# Mutating a nanobody against a Rhizobiaceae cupin domain

The target is a cupin domain-containing protein from Rhizobiaceae, and the sequence used here may be just one domain of it.

Target sequence: MTVFSYIKDNRSEDGWMEFDPAQNGARNIIGNFSAKSRIDFTGDNVVAGEYVQAPASAIITWPFTEHAFVLEGSVTIKDLETGKSATYGVGDGWIIKQGSETEWTVTETFRKAFFLHSA

The binding site combines strands, loops and a helical residue. It is approached by a nanobody of 121 residues, mostly through its third binding loop, CDR3.

Starting nanobody: QVQLQESGGGLEQPGGSLRLSCATSGVTDIINAMGWYRQAPGKQRELVATFTSDGSTNYADFVEGRFTISRDNAKNTVYLQMNGLRPEDTAVYYCHALITLRRIGLKFRYWGQGTQVTVSS

A model of the two together, with the target as the first chain:
Amino acid sequence: MTVFSYIKDNRSEDGWMEFDPAQNGARNIIGNFSAKSRIDFTGDNVVAGEYVQAPASAIITWPFTEHAFVLEGSVTIKDLETGKSATYGVGDGWIIKQGSETEWTVTETFRKAFFLHSA
Amino acid sequence: QVQLQESGGGLEQPGGSLRLSCATSGVTDIINAMGWYRQAPGKQRELVATFTSDGSTNYADFVEGRFTISRDNAKNTVYLQMNGLRPEDTAVYYCHALITLRRIGLKFRYWGQGTQVTVSS
């Protein structure tokens, strides 16, 4: 049995990879979309880890289902199918279904813990 | 873990040639593209050349036919043959790879440490 720990104020700086938003469903990018991820777990059609992003916005067609919670900063997500929008701060989270289209807006350094599934 | 290691940089005269190499190790996923970027002091990192897994290549306009990117299929090594070097080619050259995580399709960029190319004025 293996436990993957996320300890506040004691996070590794190793294993971070530059995340390429345009290669992962983003378009209409505004700002310097600098992002990185650390993958802590990989299973069949699933991955989990952390993501950090500088301020930027984009329209994202989600290539996977994401279950996530905010660890730092905030993000505003607009569901383009329904028009509903919310801003998520530390302790808030979401499930975004694979194939969804969203406006994704980050105005300060943002960090999330995520779990992804792709059918 | 994925590692990219550049070699072949150095000091050269205008009109001279250099061949950069980038070896990959630790790759267990799909390499979609590899290539070269460069960064001169005080400037943004800029594309020089790429090749993609389908065999196609792309060059920045400033290359003007002077550089050729190639791959050793057996070694996961990419090369940049640099001919007709000019002082404005002086920069740190970074190897770059775009890698797709096999299990979920996420794509990430990986960078080498860089190798200095200096063309005397």
């Amino acid at each position: 049995m293996t436990v993957f720990s996320y300890i506040k104020d004691n996070r590794s700086e190793d294993g971070w990879m530059e995340f390429d938003p345009a290669q992962n469903g983003a378009r209409n990018i505004i700002g310097n979309f600098s992002a990185k991820s650390r993958i802590d777990f990989t299973g069949d059609n699933v991955v989990a880890g952390e993501y950090v992003q500088a301020p930027a916005s984009a329209i994202i067609t989600w290539p996977f289902t994401e279950h996530a919670f905010v660890l730092e900063g905030s993000v505003t997500i607009k569901d383009l199918e329904t028009g509903k929008s919310a801003t998520y701060g530390v302790g808030d989270g979401w499930i975004i279904k694979q194939g969804s289209e969203t406006e994704w807006t980050v105005t300060e350094t943002f960090r999330k813990a995520f779990f992804l599934h792709s059918a | 873990q994925v590692q990219l290691q550049e070699s072949g940089g150095g000091l050269e005269q205008p009109g001279g040639s250099l061949r950069l190499s980038c070896a990959t190790s630790g790759v267990t996923d799909i390499i979609n593209a590899m290539g070269w970027y460069r960064q001169a002091p005080g400037k943004q990192r800029e594309l020089v050349a790429t090749f993609t897994s389908d065999g196609s290549t792309n060059y920045a306009d400033f290359v003007e036919g002077r550089f050729t990117i190639s791959r050793d299929n057996a070694k996961n090594t990419v090369y940049l043959q640099m001919n007709g070097l000019r002082p404005e080619d002086t920069a740190v050259y970074y190897c770059h790879a775009l890698i797709t995580l096999r299990r979920i399709g996420l794509k990430f960029r990986y960078w080498g440490q860089g190798t200095q190319v200096t063309v005397s004025s």

On the target, the strands contribute residues such as S37, I39, V47 and L116, the loops supply M17 to D20, N24 and F64, and the helical residue is Q23. Numbering runs sequentially along each chain, without an antibody scheme. Every structure and binding effect here is computed, not measured.

Each round mutates the nanobody's CDR3 in the best design so far and is judged against that design.

## Round 1: K to N at position 107

The nanobody's K107 rests against target Q23 and has a backbone hydrogen bond with N24. On this prediction, changing it to N would make binding weaker, so K107 stays.

The variant has no reliable modelled pose. Asparagine may be too short to reproduce the way lysine's long carbon chain lies against Q23.

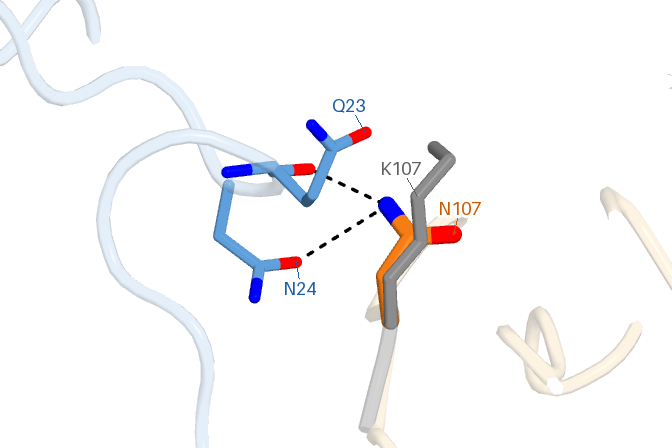
K to N at position 107 beside target Q23 and N24, with the old side chain gray, the new one orange and target residues blue. Dashes in these pictures mark polar contacts in a single prediction; the text follows the consensus of the predictions, so the two can differ.

## Round 2: F to L at position 108 and R to N at position 109

The nanobody's F108 sits against target M17, F19, S37 and I39. Its neighbor R109 pairs backbone to backbone with target E18, touches that residue and forms a salt bridge with D20. With both mutations, the predicted complex seems more tightly bound, and the pair is carried forward.

L108 keeps M17, F19 and I39. N109 retains the E18 contacts and trades the salt bridge for a hydrogen bond to Q23, while the nanobody's R103 leaves target T42. This round alone cannot divide the credit between the mutations.

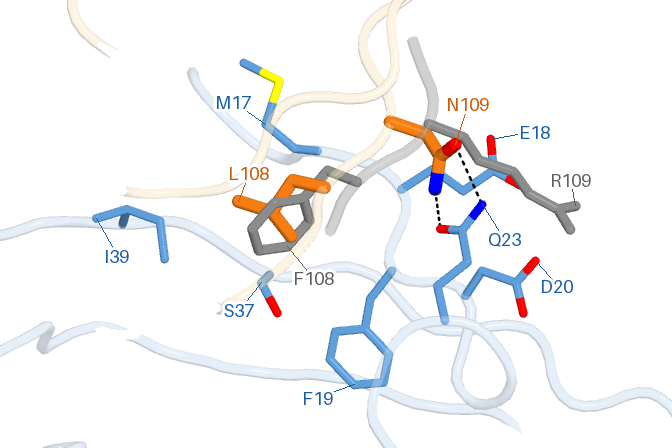
F to L at position 108 and R to N at position 109, with target M17, E18, F19, D20, Q23, S37 and I39.

## Round 3: L to M at position 106

The nanobody's L106 lies against two aromatic target residues, F19 and F64. Predicted binding with methionine holds, and L106 is retained.

M106 touches both rings and also reaches I39. It is nonpolar and similar in bulk to leucine, so it probably fills the same role.

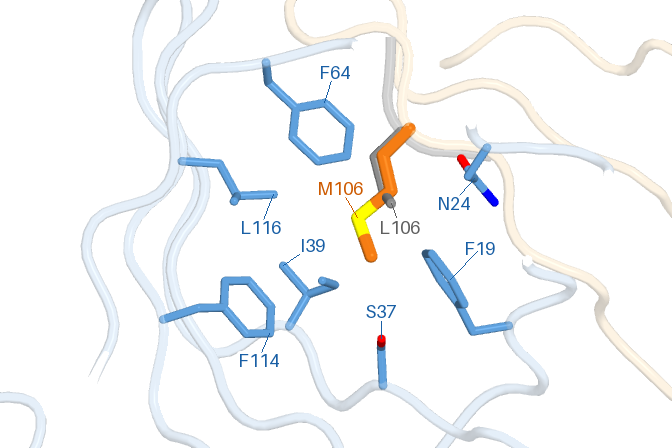
L to M at position 106, with target residues including F19, I39 and F64.

## Round 4: L to A at position 106

The same leucine, in contact with target F19 and F64, now shrinks to alanine. For this variant, predicted binding to the target deteriorates sharply, and the mutation is dropped.

No dependable pose emerges. Alanine is nonpolar too, but its methyl group presumably cannot fill the space that leucine or methionine occupies.

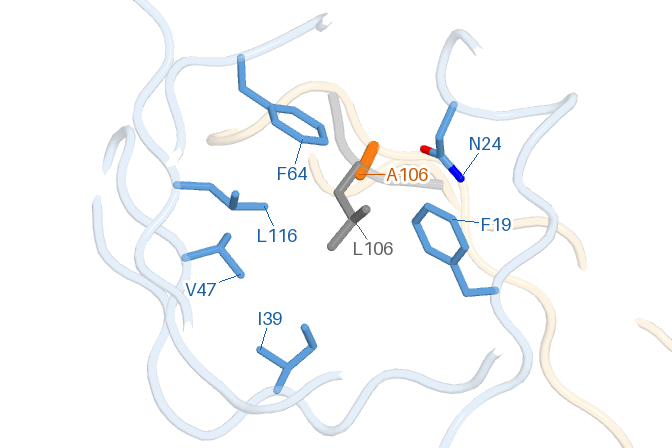
L to A at position 106, laid onto the earlier design's pose, with target residues including F19, F64 and L116.

## Round 5: Y to R at position 110

The nanobody's Y110 leans on target M17. On this prediction, arginine would make binding stronger, and the variant becomes the best design so far.

R110 gives up M17 and hydrogen bonds to the backbone of target W16, while the nanobody's L108 picks up S37. Arginine's long, flexible side chain is well suited to reaching backbone oxygens, which may explain the gain.

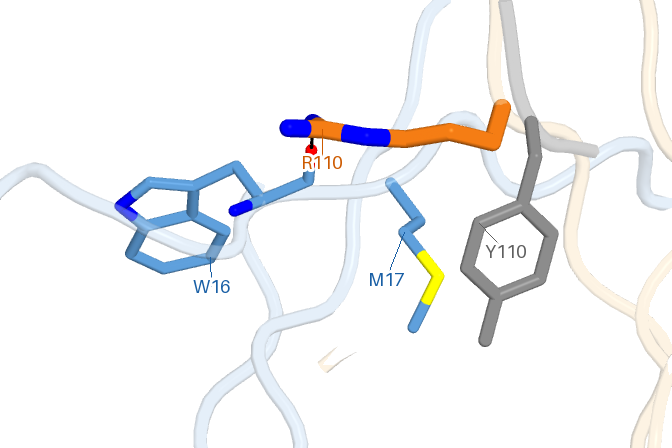
Y to R at position 110, with target W16 and M17.

## Round 6: N to R at position 109

This mutation restores the starting residue in place of N109, which touches target E18, pairs with its backbone and hydrogen bonds to Q23. With arginine, the modelled complex seems more loosely bound, so N109 stays.

R109 keeps the backbone pairing and regains the D20 salt bridge, but loses the bond to Q23. Elsewhere, the nanobody's R103 forms a salt bridge with target D44, L98 meets Q23 and R110 meets M17, while I104 loses N45 and V46. The added salt bridges apparently do not repay those losses.

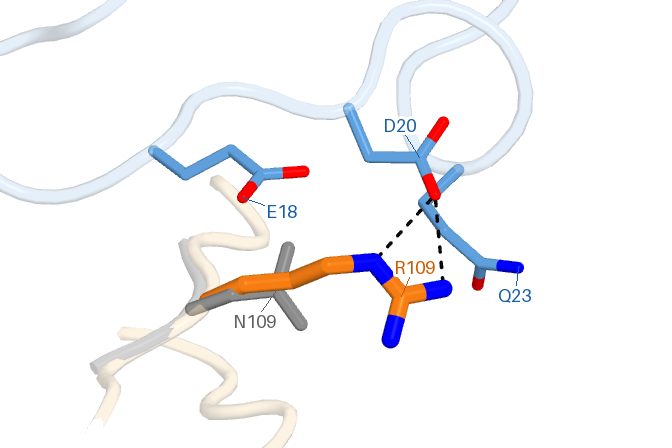
N to R at position 109, with target E18, D20 and Q23.

## Round 7: L to S at position 101

The nanobody's L101 covers I39 and V47 on the target's strands. Predicted binding with serine worsens greatly, and the mutation is discarded.

The variant cannot be placed on the target with confidence. A small polar side chain probably leaves this hydrophobic surface uncovered.

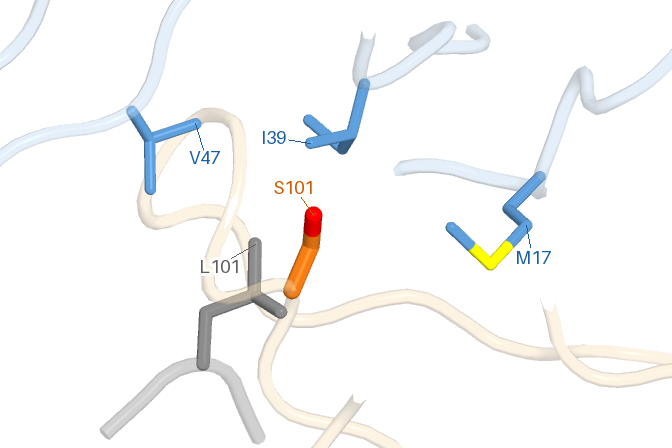
L to S at position 101, laid onto the earlier design's pose, with target M17, I39 and V47.

## Round 8: L to Y at position 101

L101, still against target I39 and V47, now becomes tyrosine. For this variant, binding to the target probably improves, and Y101 is carried forward.

The tyrosine keeps both contacts and extends to T42, while the nanobody's framework residue W111 settles against target E18. The broad aromatic ring likely covers more of the strand surface than leucine can.

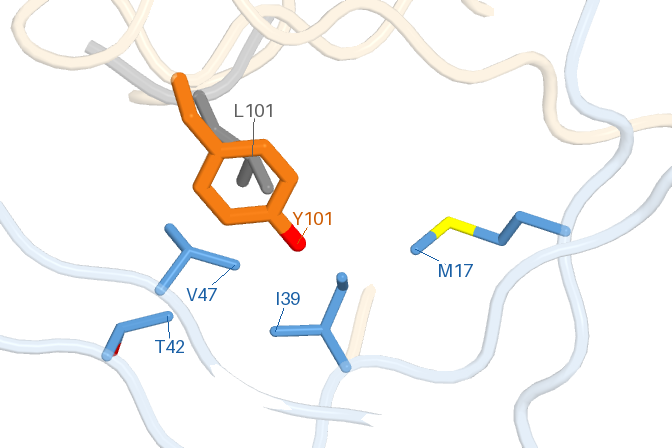
L to Y at position 101, with target M17, I39, T42 and V47.

## Round 9: L to F at position 108

The starting phenylalanine returns in place of L108, which contacts target M17, F19, S37 and I39. On this prediction, the mutation would make binding much weaker, so L108 stays.

F108 touches the same residues, so its own contacts do not explain the drop. The nanobody's L106 does lose target F19, hinting that the larger ring disturbs neighboring packing. Together with round 6, this suggests that each mutation from round 2 is useful in the designs that follow it.

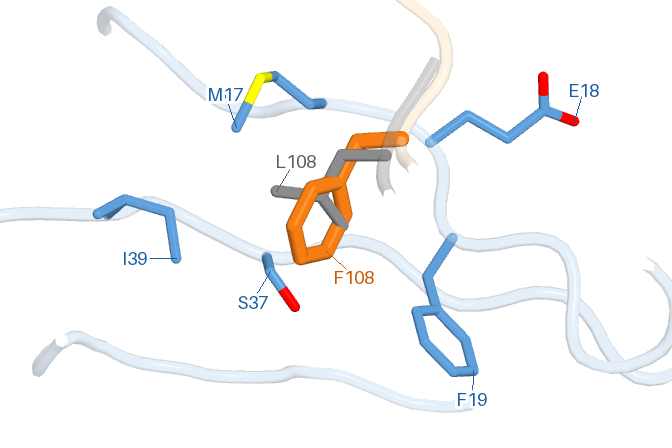
L to F at position 108, with target M17, E18, F19, S37 and I39.

## Round 10: N to M at position 109

In the best design so far, N109 hydrogen bonds to target E18 and Q23, besides touching E18 and pairing with its backbone. With methionine, the predicted complex seems more loosely bound, and N109 is retained.

M109 preserves the backbone pairing and lies against E18 and D20, and the nanobody's R103 touches target D44. The other hydrogen bonds at position 109 disappear. Since both arginine and methionine lose the Q23 bond, a short polar side chain appears to fit best.

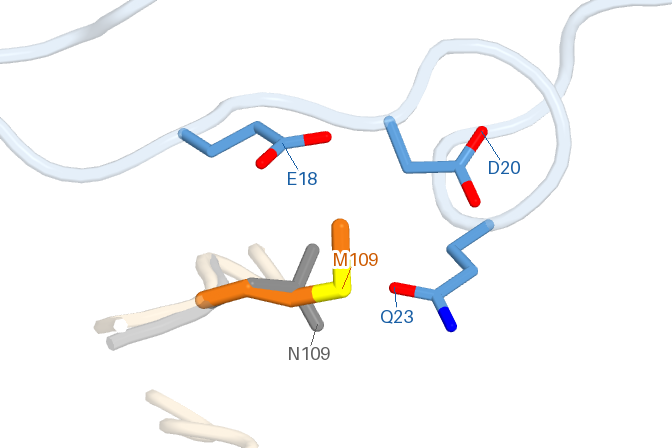
N to M at position 109, with target E18, D20 and Q23.

## Round 11: I to V at position 104

The nanobody's I104 nestles among target N45, V46, V47, F64, L116 and H117. Predicted binding with valine holds, and I104 remains.

V104 loses only H117. The smaller branched side chain still meets the nonpolar residues, which may be what matters here.

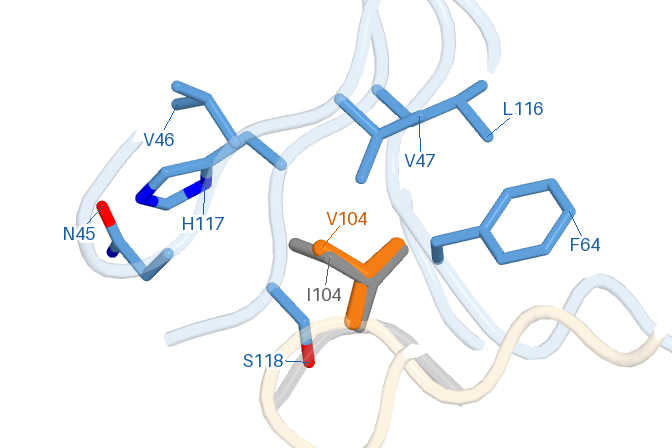
I to V at position 104, with target N45, V46, V47, F64, L116, H117 and S118.

## Round 12: Y to Q at position 101

The nanobody's Y101 spans target I39, T42 and V47. For the glutamine variant, predicted binding to the target deteriorates steeply, so Y101 stays.

No trustworthy pose is found. Glutamine is longer than serine yet also fares badly, suggesting that this position needs nonpolar surface as well as reach.

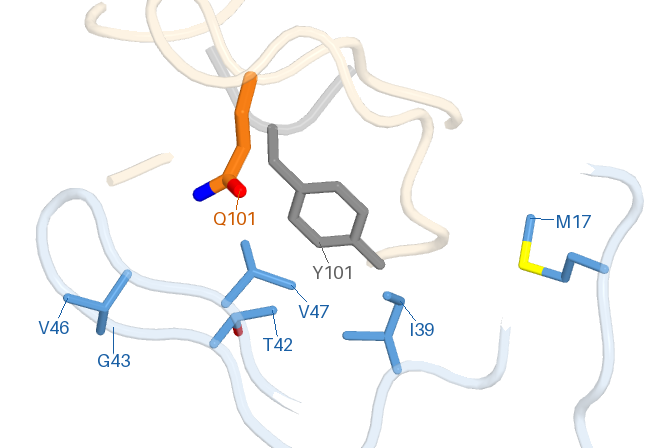
Y to Q at position 101, with target residues including I39, T42 and V47.

## Round 13: I to L at position 104

I104, in contact with target N45 to V47, F64, L116 and H117, now becomes its isomer leucine. On this prediction, binding would be about the same, and I104 is retained.

L104 keeps those contacts and adds S118, while the nanobody's L106 loses target L116. This part of the site seems to accept several aliphatic shapes.

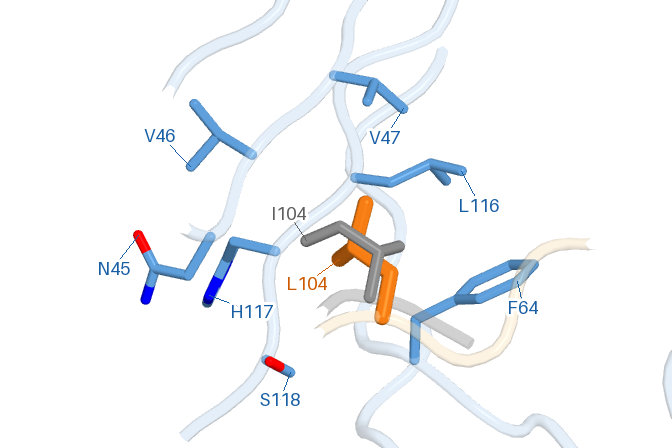
I to L at position 104, with target N45, V46, V47, F64, L116, H117 and S118.

## Round 14: G to A at position 105

The nanobody's G105 only grazes target N24 and F64. With alanine, the modelled complex seems just as tightly bound, and glycine stays.

A105 brushes the same residues, along with P63 and S118. The nanobody's I104 exchanges target F64 for S118, and L106 loses L116. The added methyl group seems to fit without burying much useful surface.

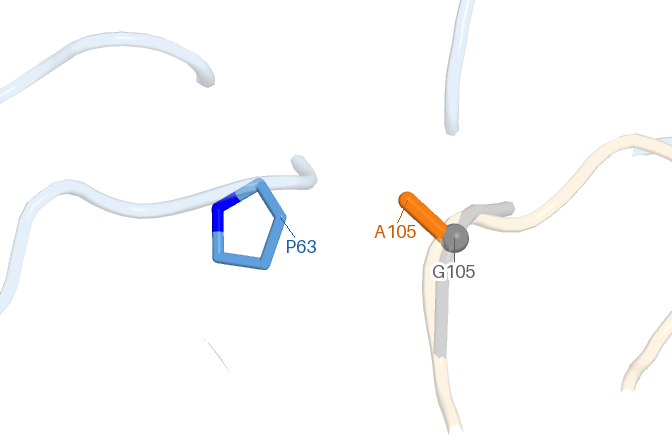
G to A at position 105, with target P63.

## Round 15: L to Q at position 106

At this stage, the nanobody's L106 sits against target F19, F64 and L116. Predicted binding with glutamine worsens, and the mutation is set aside.

Q106 keeps F64 and L116 but loses F19, while the nanobody's I104 gains target S118. Glutamine offers enough length, but its polar amide is probably a poor partner for these oily side chains.

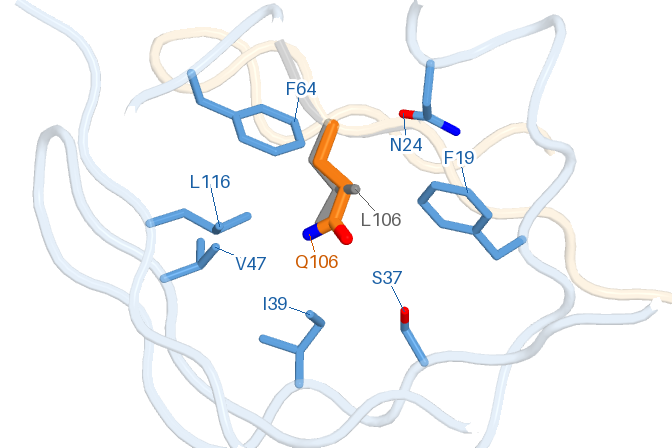
L to Q at position 106, with target residues including F19, F64 and L116.

## Round 16: L to K at position 106

Lysine now replaces the leucine that contacts target F19, F64 and L116. For this variant, predicted binding to the target deteriorates severely, so L106 stays.

The model gives no convincing pose. Burying a charge among nonpolar residues is likely to cost even more than burying glutamine's neutral amide.

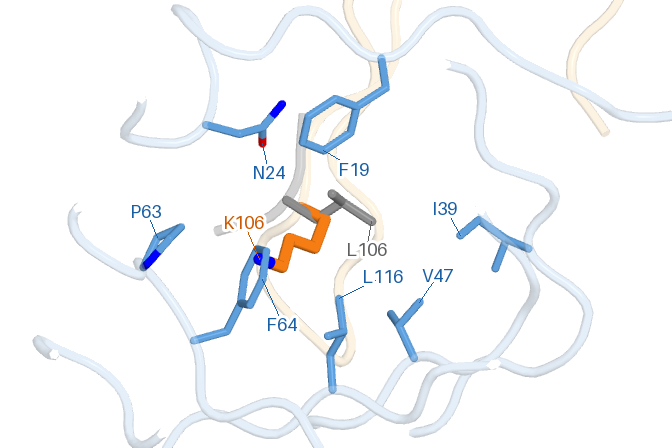
L to K at position 106, laid onto the earlier design's pose, with target residues including F19, F64 and L116.

## Round 17: Y to S at position 101 and G to I at position 105

The nanobody's Y101 covers target I39, T42 and V47, while G105 skims N24 and F64. On this prediction, the two mutations together would make binding far weaker, and neither is kept.

S101 loses I39 and scarcely reaches T42 and V47. I105 makes only glancing contact with N24, P63 and F64. Round 7 makes serine a plausible cause, but isoleucine is never tested alone, so its share is unknown.

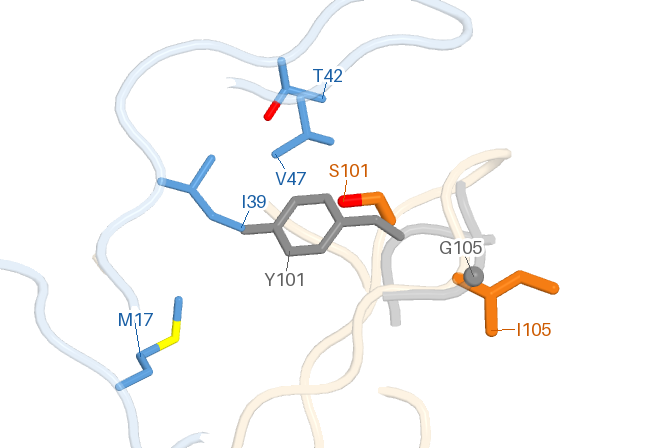
Y to S at position 101 and G to I at position 105, with target M17, I39, T42 and V47.

## The final design

The best design overall is the one from round 8. It carries L to Y at position 101, F to L at position 108, R to N at position 109 and Y to R at position 110. It is predicted to bind far better than the starting nanobody, with a confidently modelled interface.

Final nanobody: QVQLQESGGGLEQPGGSLRLSCATSGVTDIINAMGWYRQAPGKQRELVATFTSDGSTNYADFVEGRFTISRDNAKNTVYLQMNGLRPEDTAVYYCHALITYRRIGLKLNRWGQGTQVTVSS

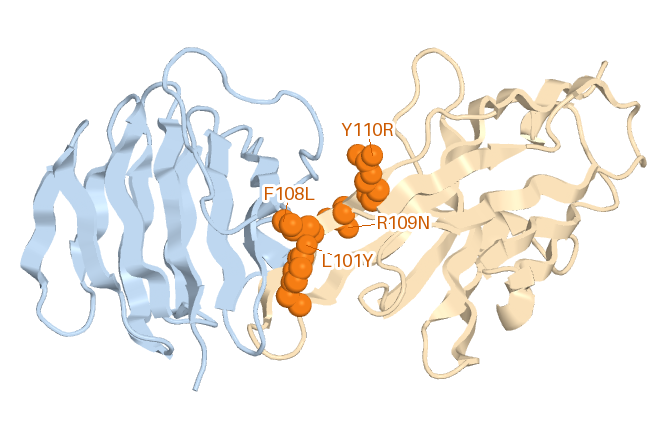
The whole final complex, with the target pale blue, the nanobody pale orange and side chains that differ from the start as orange spheres.

## What this target wants from a binder

The predictions favor a CDR3 that covers the target's hydrophobic surface with well-fitted side chains. Nanobody position 101 prefers a large one over target I39, T42 and V47, with tyrosine ahead of leucine. Position 104 accepts isoleucine, valine or leucine near target V46, V47 and L116. Position 106 calls for leucine or methionine against target F19 and F64, and position 108 for leucine against M17, F19 and I39.

The modelled polar contacts matter too. Lysine at position 107 meets target Q23 and N24, and asparagine at 109 hydrogen bonds with E18 and Q23, while framework W111 also engages E18. Arginine is favored over tyrosine at 110, although its bond to target W16 is not among the final model's contacts. Position 105 tolerates glycine or alanine.

The predictions argue against serine or glutamine at 101, small, polar or charged side chains at 106, asparagine at 107 and phenylalanine at 108. At 109, they disfavor giving up asparagine's hydrogen bonds, whether for methionine's packing or for arginine's salt bridge to target D20.